Nanobody swaps against a VapC family toxin

The binder covers a mostly helical surface on a type II toxin-antitoxin system VapC family toxin from the DPANN group. There, a patch of isoleucines and a leucine lies among charged side chains, bordered by loops whose backbone is open to hydrogen bonding.

Target sequence: MGYLIDTSILIEIENNNHRIIEEIEKLRHSAETNLFISIFNFCEIYYGAINKNEKNKSKTVERLNEYDLLNTTQKTGKIFCELLCELKKAGKLIPYFDLFIAAIAVENNLTLITGDNHFRNISRLHQVILTI

Starting nanobody (VHH): EVQLVESGGGLVQAGGSLRLFCAASGFTVSSYHMAWLRQAPGKRREWVALIFDDGSAFYADSVKDRFTISRDNAKNTVSLQMNSLKPEDTAIYFCARVEGVRPSLWGQGTQVTVSS

Numbering runs sequentially along each chain, not by an antibody scheme. At the start, binder framework residues R44 to W47 lie along the target loop from H29 to E32. The binder's CDR1 and CDR2 loops meet target N16, H18, I21 and E22, while CDR3 reaches the isoleucines, R28 and E66. All structures and binding outcomes here are computed rather than measured, so they may be mistaken. Each trial makes its swaps in the baseline, the best binder design so far.

1. Q: Binder F58 in CDR2 rests on target E22, while V101 in CDR3 touches target I13, I21 and I24 and hydrogen-bonds through its backbone to R28. Is F58W/V101G predicted to outperform the baseline at binding? A: No, it underperforms by a wide margin and is discarded. No reliable bound structure emerges. Glycine removes a nonpolar side chain and may loosen the loop, but the bulkier tryptophan could also be responsible.

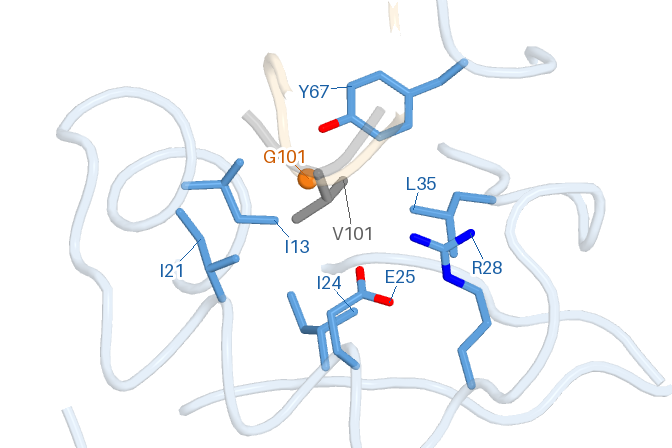
V101G near target I13, I21, I24 and R28, with the old side chain gray, the new one orange and target residues blue. The close-ups each come from a single predicted structure, whose polar contacts are dashed; a bond that most other predictions lack is treated as absent in the text.

2. Q: Binder F52 in CDR2 lies against target H18 and I21. Is predicted binding gained or reduced with F52L? A: Greatly reduced, so F52 stays. The variant cannot be placed on the target with confidence. Leucine is also nonpolar, which suggests that the size or flat face of the ring matters.

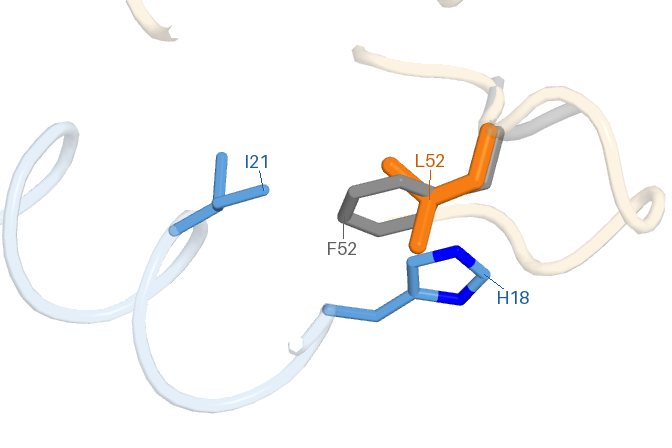
F52L laid onto the earlier design's pose, beside target H18 and I21.

3. Q: Binder V101 sits against target I13, I21 and I24. How does V101K alter the modelled interaction? A: It is sharply diminished, and valine stays. The binding arrangement becomes uncertain. A likely reason is the cost of putting a long, charged side chain against nonpolar ones.

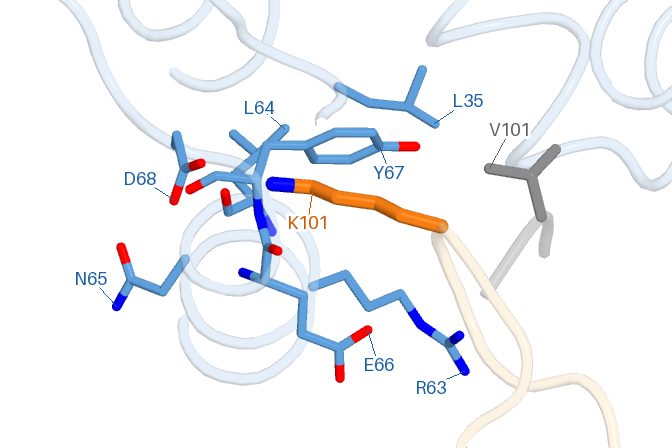
V101K overlaid on the earlier design's pose, with target L35, R63, E66 and Y67.

4. Q: Binder V98 in CDR3 has no consistent contact with the target. Judging the V98Y variant, does predicted binding drop? A: No, it climbs, and V98Y enters the baseline. The tyrosine lies against target E25 and hydrogen-bonds to it. Its length and hydroxyl probably let it engage a partner beyond valine's reach.

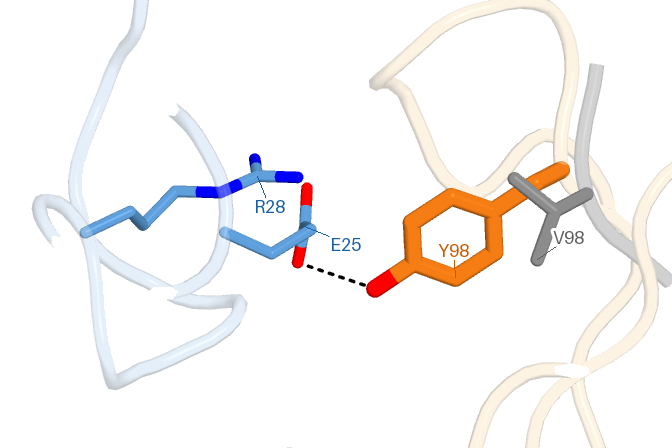
V98Y with target E25 and R28.

5. Q: Binder V101 now touches target L35 as well as I13, I21 and I24. Is V101L worth synthesizing for tighter binding? A: No, it is predicted to bind worse, and valine stays. Leucine keeps the same partners, but binder Y98 loses its hydrogen bond to target E25, binder R102 its salt bridge to target E66, and binder R44 its contact with target E32. Leucine branches farther from the backbone than valine, and fitting that shape may shift the binder.

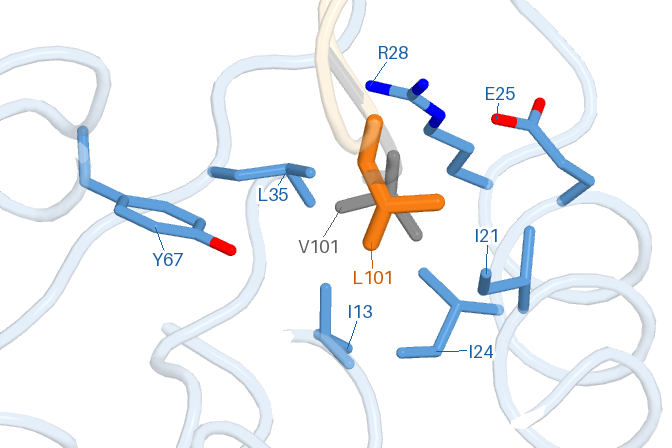
V101L among target I13, I21, I24, R28 and L35.

6. Q: Binder R102 in CDR3 rests on target E66 and forms a salt bridge with it. True or false: with R102W, predicted binding falls below the baseline's? A: False; it improves, and R102W is carried forward. Tryptophan spreads over target L35, E66 and Y67, while binder V101 gives up its contact with target L35. Covering this partly nonpolar surface with a broad ring apparently outweighs the lost salt bridge.

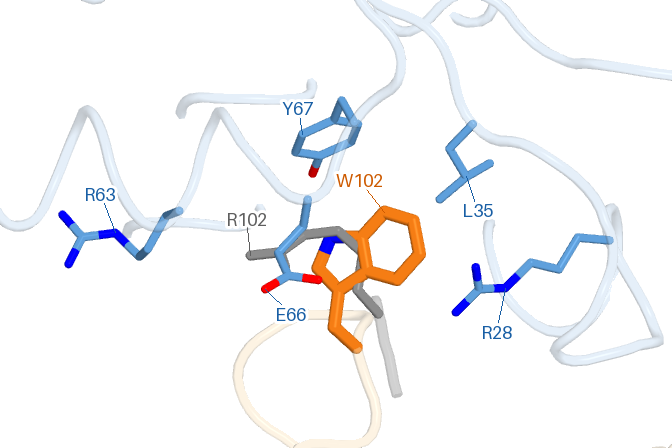
R102W with target L35, E66 and Y67.

7. Q: Binder S56 in CDR2 only grazes target H18. Is S56V expected to outperform the baseline at binding? A: No, it underperforms, so serine stays. Valine finds no lasting partner, though binder R45 gains a salt bridge to target E32. These contacts do not explain the decline; a small polar residue may simply suit this loop better.

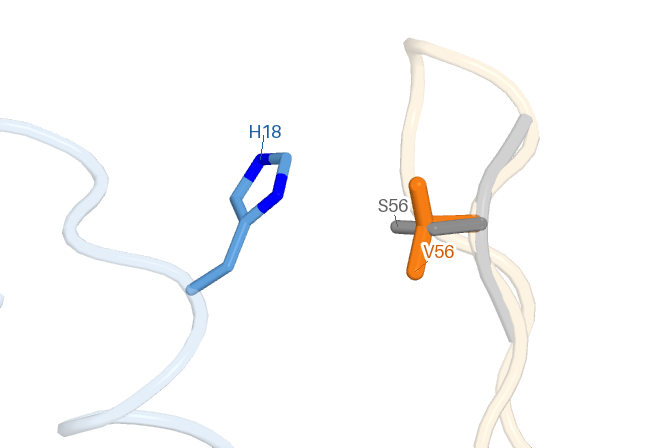
S56V near target H18.

8. Q: Binder S56 brushes target H18, and binder Y98 hydrogen-bonds to target E25. Is computed binding gained or reduced with S56I/Y98F? A: Reduced, and neither swap is kept. Isoleucine makes no stable contact, and phenylalanine only skims target R28 and A31. Binder D54 gains a hydrogen bond to target H18, while binder W47 parts from target K26. Losing the tyrosine hydroxyl is a plausible cause, but S56V hurts alone, so isoleucine may share the blame.

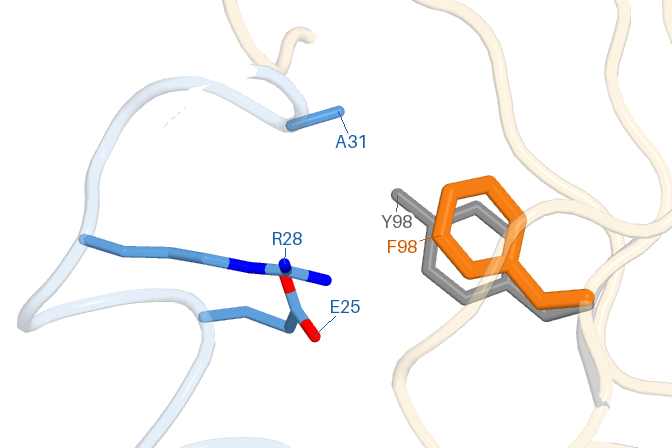
Y98F with target E25, R28 and A31.

9. Q: Binder F52 touches target H18 and I21, and its neighbor D53 hydrogen-bonds to target N16 and H18. How does F52I/D53N alter the predicted interaction? A: It is greatly diminished, and the baseline stands. There is no dependable structure from which to read contacts. CDR2 loses a ring and a negative charge together, and either could matter.

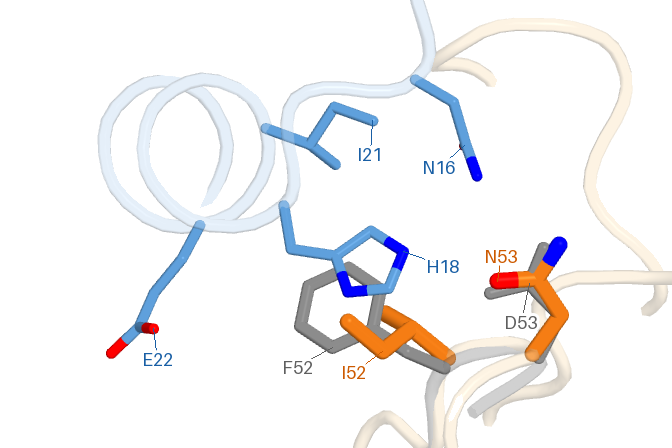
F52I/D53N laid onto the earlier design's pose, with target N16, H18, I21 and E22.

10. Q: Binder D53 hydrogen-bonds to target N16 and H18, while binder F58 lies across target E22 and E25. Judging D53N/F58L, does modelled binding drop? A: Yes, steeply, and both swaps are set aside. Asparagine loses the hydrogen bonds and hardly reaches target H18, and leucine keeps only target E22. Binder R45 gains a salt bridge to target E32, but binder R44 and W47 lose packing against target E32 and K26, respectively. Aspartate may be the better hydrogen-bond acceptor here, though the swaps are not separated.

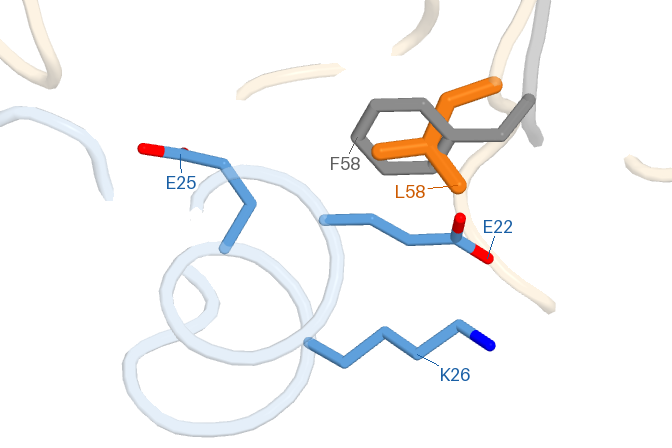
F58L with target E22, E25 and K26.

11. Q: Binder G100 in CDR3 lightly touches target I13 and I21, and binder V101 rests on those two and I24. Is G100R/V101I worth synthesizing for tighter binding? A: Yes, very likely: predicted binding is far better, and both swaps join the baseline. Arginine hydrogen-bonds to the backbone of target I13 and E14 and lies against them, N16 and R63, despite R63's like charge. Isoleucine keeps target I13, I21 and the backbone bond to R28, and binder D54 gains a hydrogen bond to target H18. Arginine plausibly fills space that glycine leaves empty, but this trial cannot divide the credit.

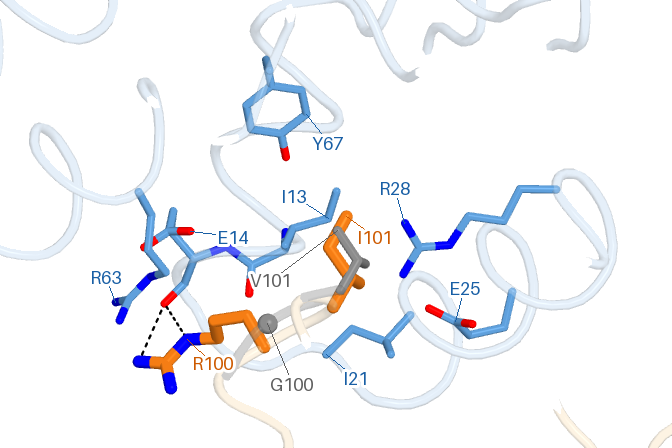
G100R/V101I with target I13, E14, I21, R28 and R63.

12. Q: Binder F52 still spans target H18 and I21. True or false: with F52I, predicted binding falls below the baseline's? A: True, far below, so F52 stays. Isoleucine keeps target H18 but misses I21. Farther off, binder R45 loses backbone hydrogen bonds to target S30 and E32, and binder W47 loses its bond to the backbone of target E25. Together with F52L, this suggests that the ring helps seat the whole binder.

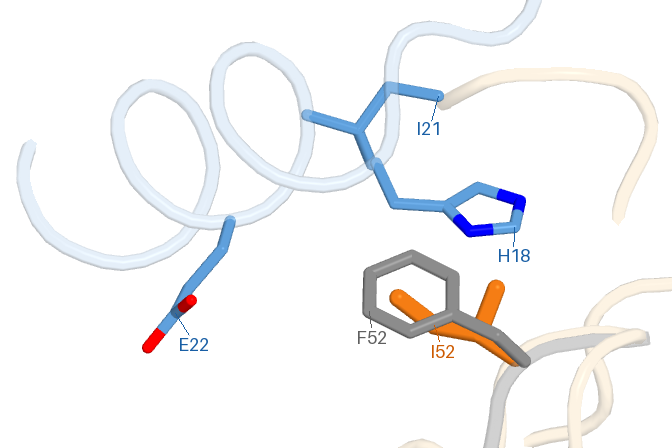
F52I with target H18, I21 and E22.

13. Q: Binder I101 touches target I13 and I21, with its backbone bonded to R28. Is I101F predicted to outperform the baseline at binding? A: No, it underperforms badly, and isoleucine stays. Phenylalanine keeps those contacts and also presses against target I24, E25, R28 and L35, so contacts alone do not explain the loss. As with leucine, the site may prefer a compact side chain that branches next to the backbone.

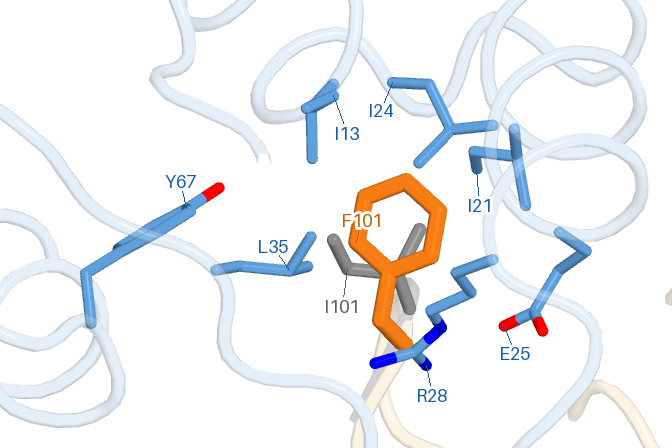
I101F among target I13, I21, I24, E25, R28 and L35.

14. Q: Binder R100 touches target I13, E14, N16 and R63, hydrogen-bonding to the backbone of I13 and E14. Is expected binding gained or reduced with R100Y? A: Much reduced, so arginine stays. Tyrosine still meets target I13, E14 and R63, but loses N16 and the hydrogen bonds. Bulk alone seems unable to replace arginine's flexible reach and hydrogen-bond donors.

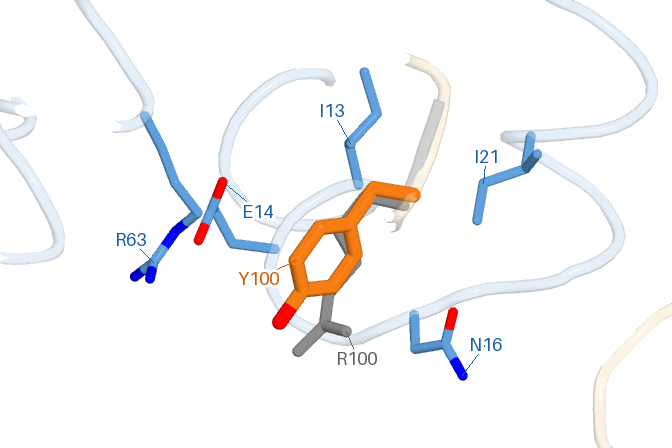
R100Y with target I13, E14, N16 and R63.

15. Q: Binder F58 lies across target E22 and E25. How does F58S alter the computed interaction? A: It leaves it about the same, and the baseline keeps F58. Serine touches and hydrogen-bonds to target E22, while binder H33, F52 and I101 gain contact with target H18, E22 and I24, respectively. These gains may offset the missing ring. That tolerance hints, without proof, that D53N is the costlier swap in trial 10.

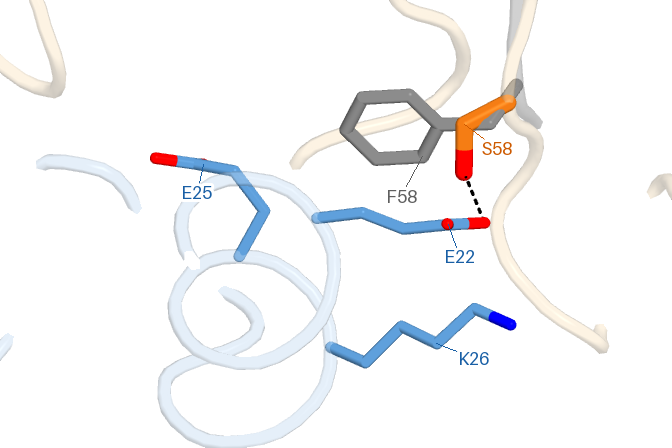
F58S with target E22, E25 and K26.

16. Q: Binder R100 bonds to the backbone of target I13 and E14, close to the positive charge of target R63. Judging R100Q, does predicted binding drop? A: Yes, it drops, and arginine stays. Glutamine touches target I13 and E14 and hydrogen-bonds to E14, but lacks arginine's backbone bonds and its reach to target N16 and R63. Retaining some hydrogen bonding may be why it loses less than tyrosine, while removing the like charge appears not to compensate.

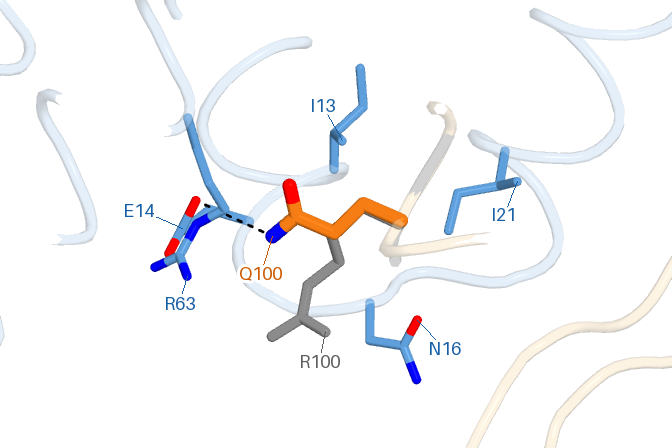
R100Q with target I13, E14, N16 and R63.

17. Q: The ring of binder F58 rests on target E22 and E25. Is F58Y worth synthesizing for tighter binding? A: No, it is expected to bind worse, so F58 stays. Tyrosine touches only target E22. Serine also gives up target E25, at no clear cost, so the difference may be that tyrosine adds bulk without a compensating hydrogen bond.

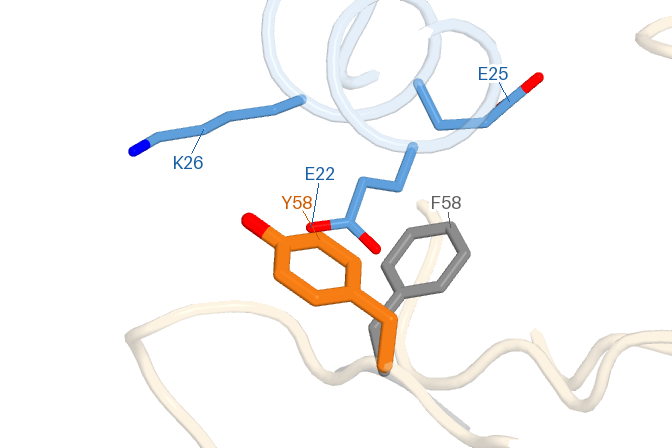
F58Y with target E22, E25 and K26.

The best design overall is the baseline from trial 11, carrying V98Y/G100R/V101I/R102W. It is predicted to bind far better than the starting nanobody, and its interface is modelled with confidence.

Final sequence: EVQLVESGGGLVQAGGSLRLFCAASGFTVSSYHMAWLRQAPGKRREWVALIFDDGSAFYADSVKDRFTISRDNAKNTVSLQMNSLKPEDTAIYFCARYERIWPSLWGQGTQVTVSS

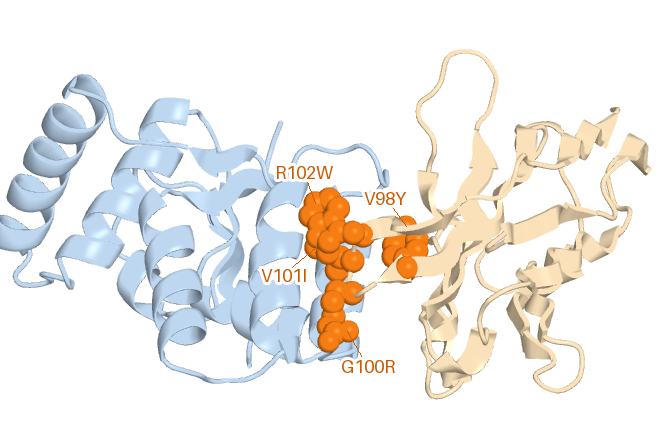
The whole final complex, target pale blue and binder pale orange, with the V98Y/G100R/V101I/R102W side chains as orange spheres.

Against this target, the predictions favor a CDR3 with arginine at 100 to reach the backbone of target I13 and E14, valine or isoleucine at 101 against target I13 and I21, and tryptophan at 102 over target L35, E66 and Y67. Tyrosine is favored at binder position 98, although its bond to target E25 is not among the final contacts, where binder E99 forms a salt bridge with target R63.

Outside CDR3, they favor keeping the aromatic ring of binder F52 on target H18 and I21, and probably the hydrogen bonds from binder H33, D53 and D54 around target N16 and H18. Binder R44 to W47 hydrogen-bond along the target loop from H29 to T33, but no trial swaps them. Binder position 58 accepts phenylalanine or serine.

In the binder, the predictions argue against leucine or isoleucine at 52, branched nonpolar residues at 56, tyrosine at 58, tyrosine or glutamine in place of R100, and lysine, leucine, phenylalanine and possibly glycine at 101, where shape appears to count for more than touching additional target residues.